Side-chain swaps in a minibinder against a PD-(D/E)XK endonuclease-like protein

The target was a PD-(D/E)XK endonuclease-like domain-containing protein.

Target sequence: MIVTKDRSGWIGASDTAMVMGNWRTPTWHKWWAIKLGIVRKDLTTRAMLAGTYYEHPILDALGVRKRDRQIRIRRLRLRVNLDGEDRRIHEVKTYGKETFKVTKAYWQQAQVEMFAARKPLCINAYRLTEAEYGNFFLPIDPERLSEHPVDYDPRWIREEYLPRLRILAKALKKGVYPDESLR

Starting minibinder sequence: MSEKVRELLSALINDPNITREDIRRYLAALSEDEVPELMKEAIAWARNGGKGIDFDMLFDAWAER

The two are predicted to dock like this:
């Protein structure tokens, strides 16, 4: 008997918009196919590279030394990666626009990180200029850092997020599309 | 598995010249219930080690439907 190895991935805090979104769209189905290991996610943009290269320098400027902790909650198939932490989670966001906004998606990601780590969270936003998109090694300008604390909502986690996550975790373990995405 | 789903699945797997427009035409002929059936079967094929399906093109054609 040939047993197919489980190639299924994990659901991350950065995936929360997909968990909470419309499961019947082509975009959602592609995301799920990636989670099932059938489709490779191989999209790397210049903005994503800039964010990657500037993350640790931003944490340096903030004095945050504990970084990159991974938290797994296996029964939920949840894997959360924290950018940095001390008594709080420090979630790093880079942006190119003039002003930063804690979007619904960022708020939701923050909730899941706080759920997993059992810590309060602050978003540390850093504005990148055209220069930084062309050169990933420029020094951090402290005047472009801003702090955005996010309050934890355990009711939203319990009542909105976890019911959906449990469905997806079960489907991911089975290697299938959840029935709810097929109606 | 409906005959229309089987035809599209076979074309996805076996026709190296299938185009996005071909896929869109197949998808337009499927009922609301048949599109999820196709997706389920295509995913199962790939999960079991099957080759040939261009999932990016399939998802693009579906989004354009």
């Amino acid at each position: 008997m040939i047993v197919t190895k489980d190639r299924s991935g994990w659901i991350g805090a950065s995936d929360t918009a997909m968990v909470m979104g419309n499961w019947r769209t082509p975009t959602w189905h592609k995301w799920w196919a990636i989670k099932l290991g059938i489709v490779r996610k191989d999209l790397t943009t210049r903005a994503m590279l800039a964010g990657t290269y500037y993350e640790h320098p931003i944490l340096d400027a903030l004095g945050v030394r504990k970084r990159d902790r991974q938290i797994r909650i296996r029964r939920l198939r949840l894997r959360v990666n924290l950018d940095g932490e001390d008594r709080r989670i420090h979630e790093v966001k880079t942006y190119g626009k003039e002003t930063f906004k804690v979007t619904k998606a960022y708020w939701q990601q923050a909730q899941v990180e706080m759920f997993a780590a059992r810590k309060p969270l602050c978003i540390n936003a850093y504005r990148l200029t055209e220069a930084e998109y062309g050169n990933f090694f420029l020094p951090i300008d402290p005047e472009r850092l801003s702090e955005h604390p996010v309050d934890y909502d355990p009711r939203w986690i319990r009542e909105e997020y976890l019911p959906r996550l449990r469905i997806l975790a079960k489907a991911l373990k089975k290697g299938v599309y959840p029935d709810e995405s097929l109606r | 598995m409906s005959e229309k789903v089987r035809e599209l699945l076979s074309a996805l797997i076996n026709d190296p010249n299938i185009t996005r427009e071909d896929i869109r035409r197949y998808l337009a002929a499927l009922s609301e219930d048949e599109v999820p059936e196709l997706m389920k079967e295509a995913i199962a094929w790939a999960r079991n080690g099957g080759k040939g399906i261009d999932f990016d093109m399939l998802f693009d054609a579906w989004a354009e439907r």

Every structure and outcome below was computed, and none rests on a binding measurement.

The swaps p.Met39His, p.Ala46Val and p.Arg47Ala, placed in the starting binder, shifted predicted binding unfavorably. All three lay in its third helix. Neither sequence could be placed reliably on the target, so contacts offered no explanation, and the starting binder remained the current lead.

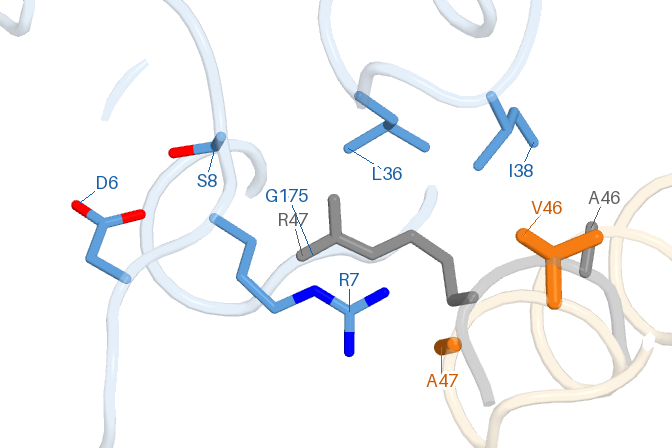
The swaps p.Arg47Ala and p.Ala46Val near target Arg7, Leu36 and Ile38, with old side chains gray, new ones orange and target residues blue. Throughout, dashed lines are the polar contacts of just the one model drawn; a bond that most other predictions lack is treated as absent in the text.

The design with p.Met39Ile, p.Arg47Gln and p.Phe59Tyr was predicted to be about as able to bind as the current lead. Removing a charge from the third helix and adding a hydroxyl to the fourth left its position uncertain, and it was set aside.

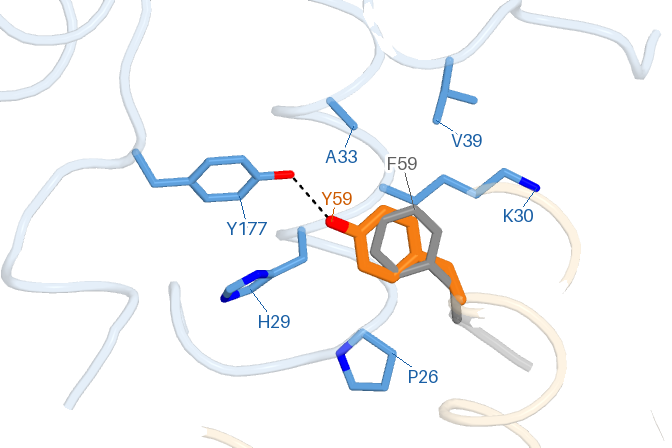
The swap p.Phe59Tyr with target His29, Lys30 and Ala33.

With p.Arg47Pro alone, the modelled hold on the target was neither tighter nor looser. Proline usually disturbs a helix, but with no dependable binding arrangement to disturb, this said little about the position. The swap was not kept.

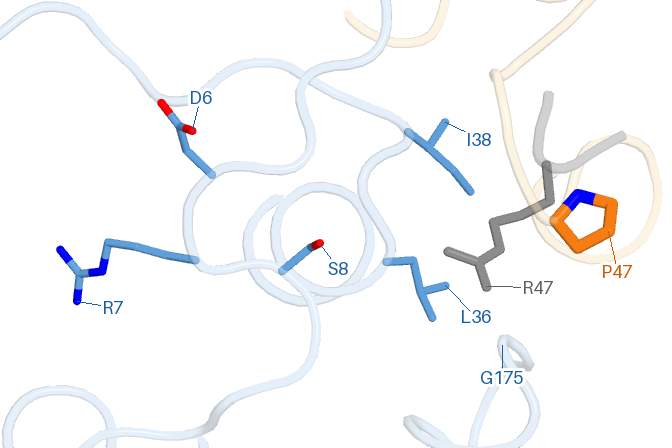
The swap p.Arg47Pro with target Arg7, Leu36 and Ile38.

With p.Pro36Glu, p.Phe55Pro and p.Phe59Arg in place, predicted binding was weaker than for the current lead. The fourth helix had lost two aromatic rings, a possible cost, although no trustworthy contacts were available to support that reading.

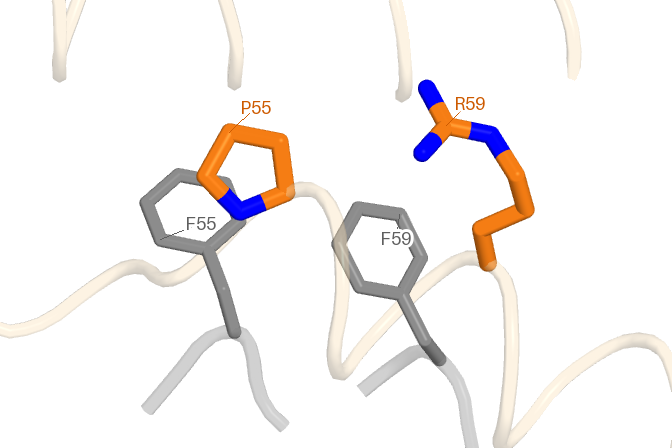
The swaps p.Phe59Arg and p.Phe55Pro, with the old binder laid onto the new pose and no target residue near enough to draw.

Introducing p.Arg47Gln, p.Phe55Gly and p.Trp62Tyr also moved predicted binding in an unfavorable direction. Glycine removed a hydrophobic side chain and tends to destabilize helices, but the complex was again too uncertain to assign a cause.

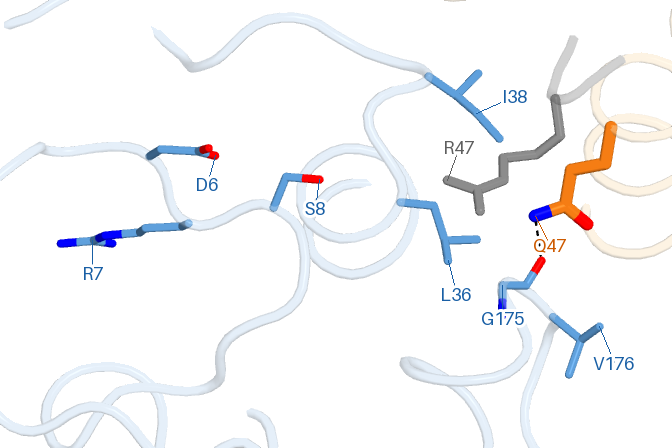
The swap p.Arg47Gln with target Arg7, Leu36 and Gly175.

The combination of p.Ile43Trp, p.Phe59Glu and p.Trp62Phe was expected to leave the binder less able to bind. It enlarged a side chain on the third helix and put an acid in place of a ring on the fourth. No reliable interface emerged, and the starting binder stayed in the lead.

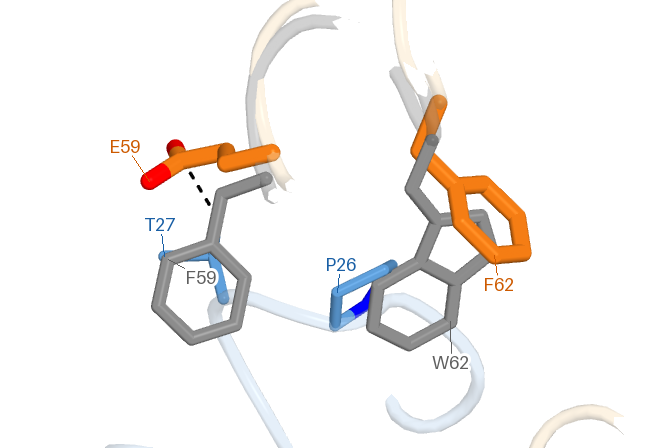
The swaps p.Phe59Glu and p.Trp62Phe near target Pro26 and Thr27, with the old binder laid onto the new pose.

The next design carried p.Pro36Gln, p.Asp56Glu and p.Trp62Phe, and its modelled hold was far tighter. A well-defined complex appeared for the first time. Binder Gln36, in the third helix, lay against target Arg24 and hydrogen-bonded to that residue's backbone and to target His29. In the fourth helix, Phe62 rested on target Thr25, Pro26 and His29, while Glu56 made no lasting contact. Glutamine supplied hydrogen-bond donors that proline lacked, and a phenyl ring plausibly suited the target's proline and histidine rings. No single swap could be credited, however, and Phe62 had also been in the preceding, poorer design. All three were carried forward in the current lead.

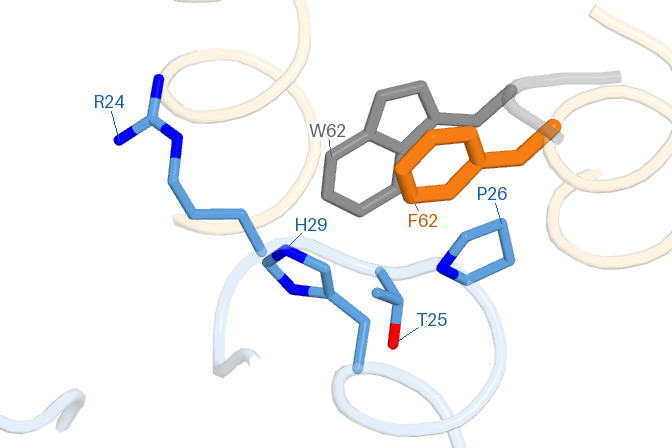
The swap p.Trp62Phe with target Arg24, Thr25, Pro26 and His29.

With p.Glu32Asp added, predicted binding was stronger than for the current lead. This third-helix residue only grazed target Arg24 before and after. The shorter side chain kept a negative charge near the arginine, but the contacts did not explain the gain. This design became the current lead.

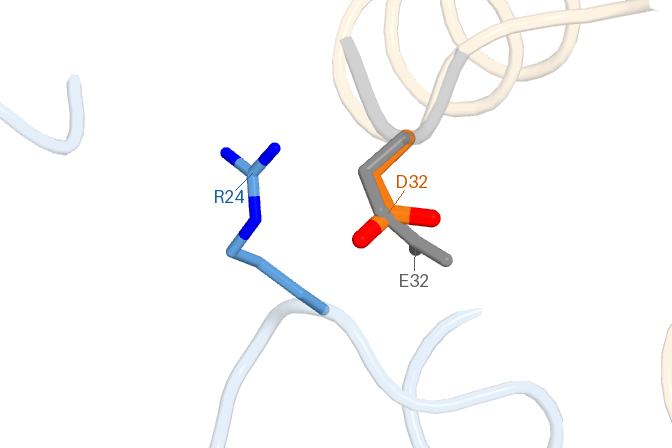
The swap p.Glu32Asp with target Arg24.

Placed in the current lead, p.Asn48Leu and p.Phe62Tyr shifted predicted binding sharply for the worse. Binder Leu48 brushed target Thr4, where asparagine had made no steady contact. Tyr62 retained the packing on target Thr25, Pro26 and His29 and added a hydrogen bond to the backbone of target Arg24. The extra bond may not have repaid the cost of taking a hydroxyl out of water, or the leucine may have been responsible. Both were discarded.

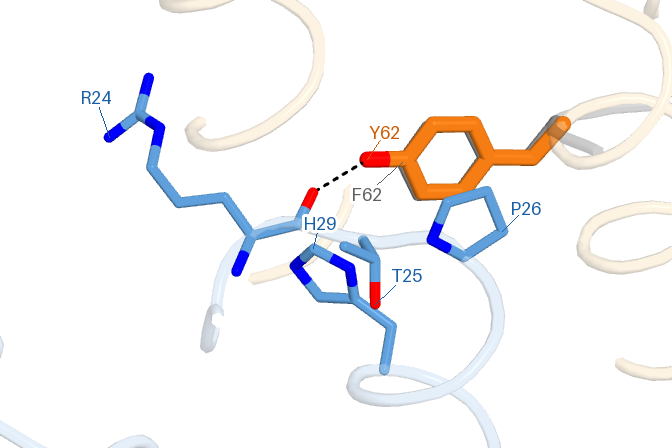
The swap p.Phe62Tyr with target Arg24, Thr25, Pro26 and His29.

The design with p.Gln36Phe, p.Phe55Tyr and p.Ala63Met was predicted to be much less able to bind. Binder Phe36 lay against target His29 and Tyr177 but could not make glutamine's hydrogen bonds. Binder Phe55 had covered target Ile38 and Val39, whereas the more polar Tyr55 reached only Ile38. Met63 extended onto target Pro26 and Thr27, while Phe62 lost target Thr25. New contacts from binder Glu56 to the backbone of target Arg40, and from Phe59 to target Val39, apparently did not compensate. The current lead was retained.

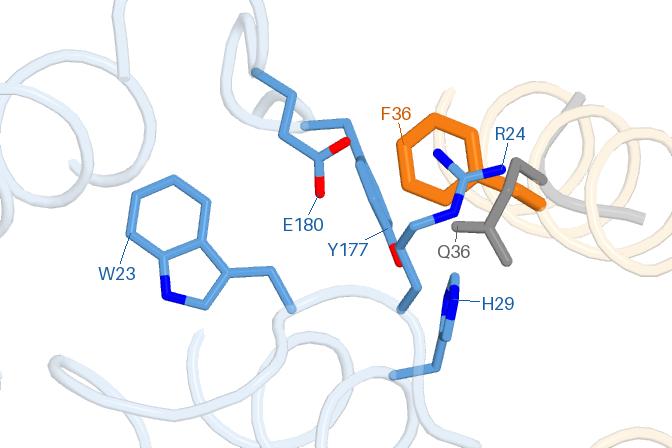
The swap p.Gln36Phe with target Arg24, His29 and Tyr177.

The swaps p.Arg47Trp, p.Phe55Leu and p.Ala63Ser loosened the modelled hold. Binder Arg47, despite lying near the like charge of target Arg7, had hydrogen-bonded to target Arg7, Ser8 and the backbone of Leu36. Tryptophan traded these for packing on target Val3, Arg7, Leu36 and Gly175 and a bond to the Gly175 backbone. Leu55 still covered target Ile38 and Val39, Ser63 still skimmed target Pro26, and binder Glu56 gained a salt bridge to target Lys30. Losing the arginine's bonds or the larger surface of Phe55 could have explained the decline, and the design was dropped.

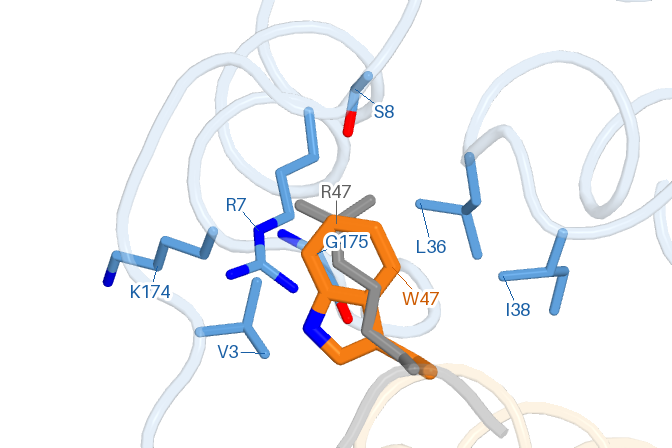
The swap p.Arg47Trp with target Val3, Arg7, Ser8, Leu36 and Gly175.

With p.Lys40Arg, p.Phe55Ser and p.Ala63Arg in place, predicted binding was far weaker than for the current lead, and the binder no longer had a reliable position. Its Lys40 had rested on target Tyr177, and Ala63 had lightly touched target Pro26. A small, polar serine seemed a poor replacement for Phe55 over hydrophobic target Ile38 and Val39, although the two arginines could also have contributed.

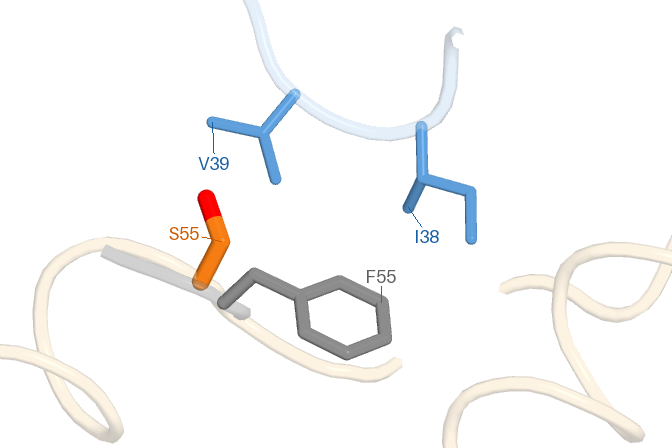
The swap p.Phe55Ser with target Ile38 and Val39, the variant laid onto the earlier design's pose.

Together, p.Lys40Arg, p.Asn48Leu and p.Ala63Leu shifted predicted binding very unfavorably. Binder Arg40 kept the contact with target Tyr177, Leu48 found no steady partner, Leu63 packed more fully on target Pro26, and Arg47 gained target Ile38. These contacts did not account for the loss. Arg40 and Leu48 had each now appeared in two much poorer designs, though never alone. The current lead stood.

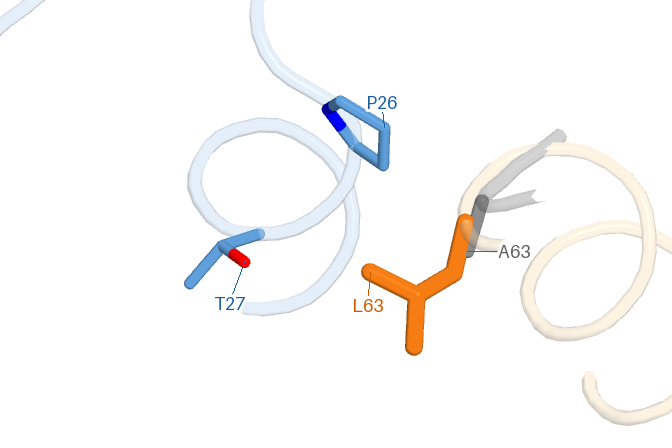
The swap p.Ala63Leu with target Pro26 and Thr27.

The design with p.Ser10Asp and p.Ile43Phe was expected to be far better able to bind. Position 10, in the first helix, made no steady target contact with either side chain. Binder Ile43 had reached only target Ile38 and Tyr177, while Phe43 also met target His29, Trp32, Ala33 and Leu36. The ring probably filled this largely hydrophobic site more completely, although it was not tested separately. Binder Arg47 gained packing on target Ile38, and Gln36 exchanged its earlier hydrogen bonds for one to target Tyr177, suggesting that those particular bonds were dispensable. Both swaps entered the current lead.

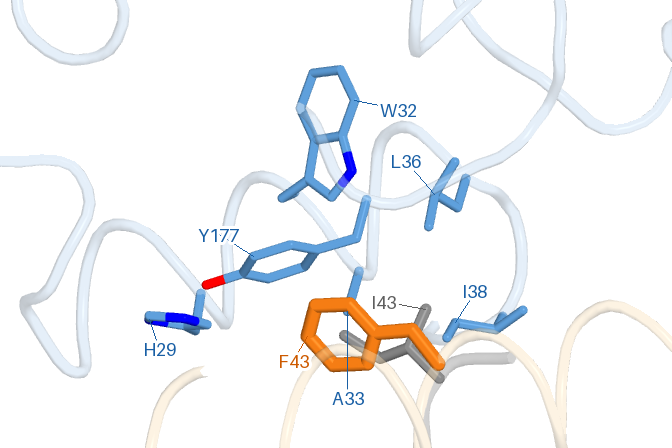
The swap p.Ile43Phe with target His29, Trp32, Ala33, Leu36, Ile38 and Tyr177.

The single swap p.Asn48Ile made the modelled hold neither tighter nor looser. Neither side chain engaged the target steadily, and binder Gln36 regained its bond to target His29 without evident benefit. A hydrophobic residue was thus tolerated at position 48, but the swap was not kept.

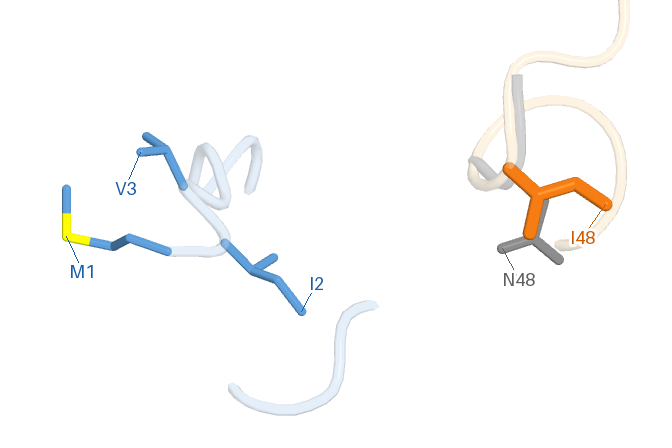
The swap p.Asn48Ile with target Met1, Ile2 and Val3.

The best design overall carried p.Ser10Asp, p.Glu32Asp, p.Pro36Gln, p.Ile43Phe, p.Asp56Glu and p.Trp62Phe. It had a confidently modelled interface and was predicted to bind far better than the starting binder.

Final sequence: MSEKVRELLDALINDPNITREDIRRYLAALSDDEVQELMKEAFAWARNGGKGIDFEMLFDAFAER

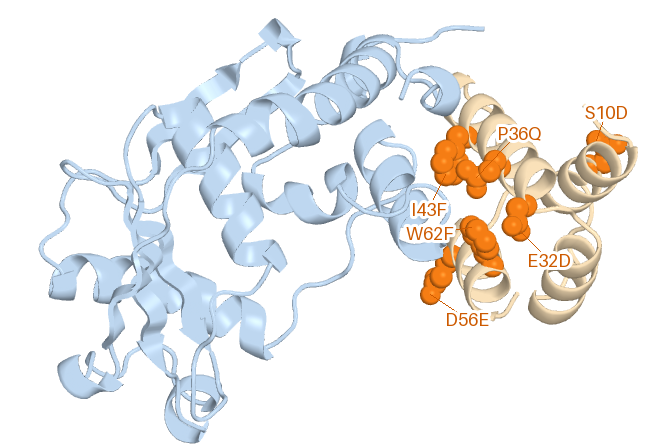
The whole final complex, with the target pale blue, the binder pale orange and side chains that differ from the start as orange spheres.

The predictions favored a hydrophobic face built from the binder's third and fourth helices, with phenylalanine at four positions. Phe43 occupied the site between target His29, Trp32, Ala33, Leu36, Ile38 and Tyr177. Phe55 covered target Ile38 and Val39, Phe59 lay on target His29, Lys30 and Ala33, and Phe62 on target Thr25, Pro26 and His29. Binder Met39, Ala46 and Ala63 added nonpolar contact with target His29, Ile38 and Pro26, respectively.

Around this face, the favored side chains were polar. Binder Asp33 formed a salt bridge with target Arg24, and aspartate was preferred to glutamate at neighboring position 32. Binder Gln36 hydrogen-bonded to target Tyr177, Lys40 rested on the same ring, and Arg47 bonded to the backbone of target Leu36 while lying against Ile38 and Gly175.

The predictions argued against replacing binder Phe55, enlarging Ala63, or introducing Phe36, Arg40, Trp47, Leu48 or Tyr62, although each of these warnings came from combined swaps. An added hydrogen bond or salt bridge did not by itself ensure better predicted binding.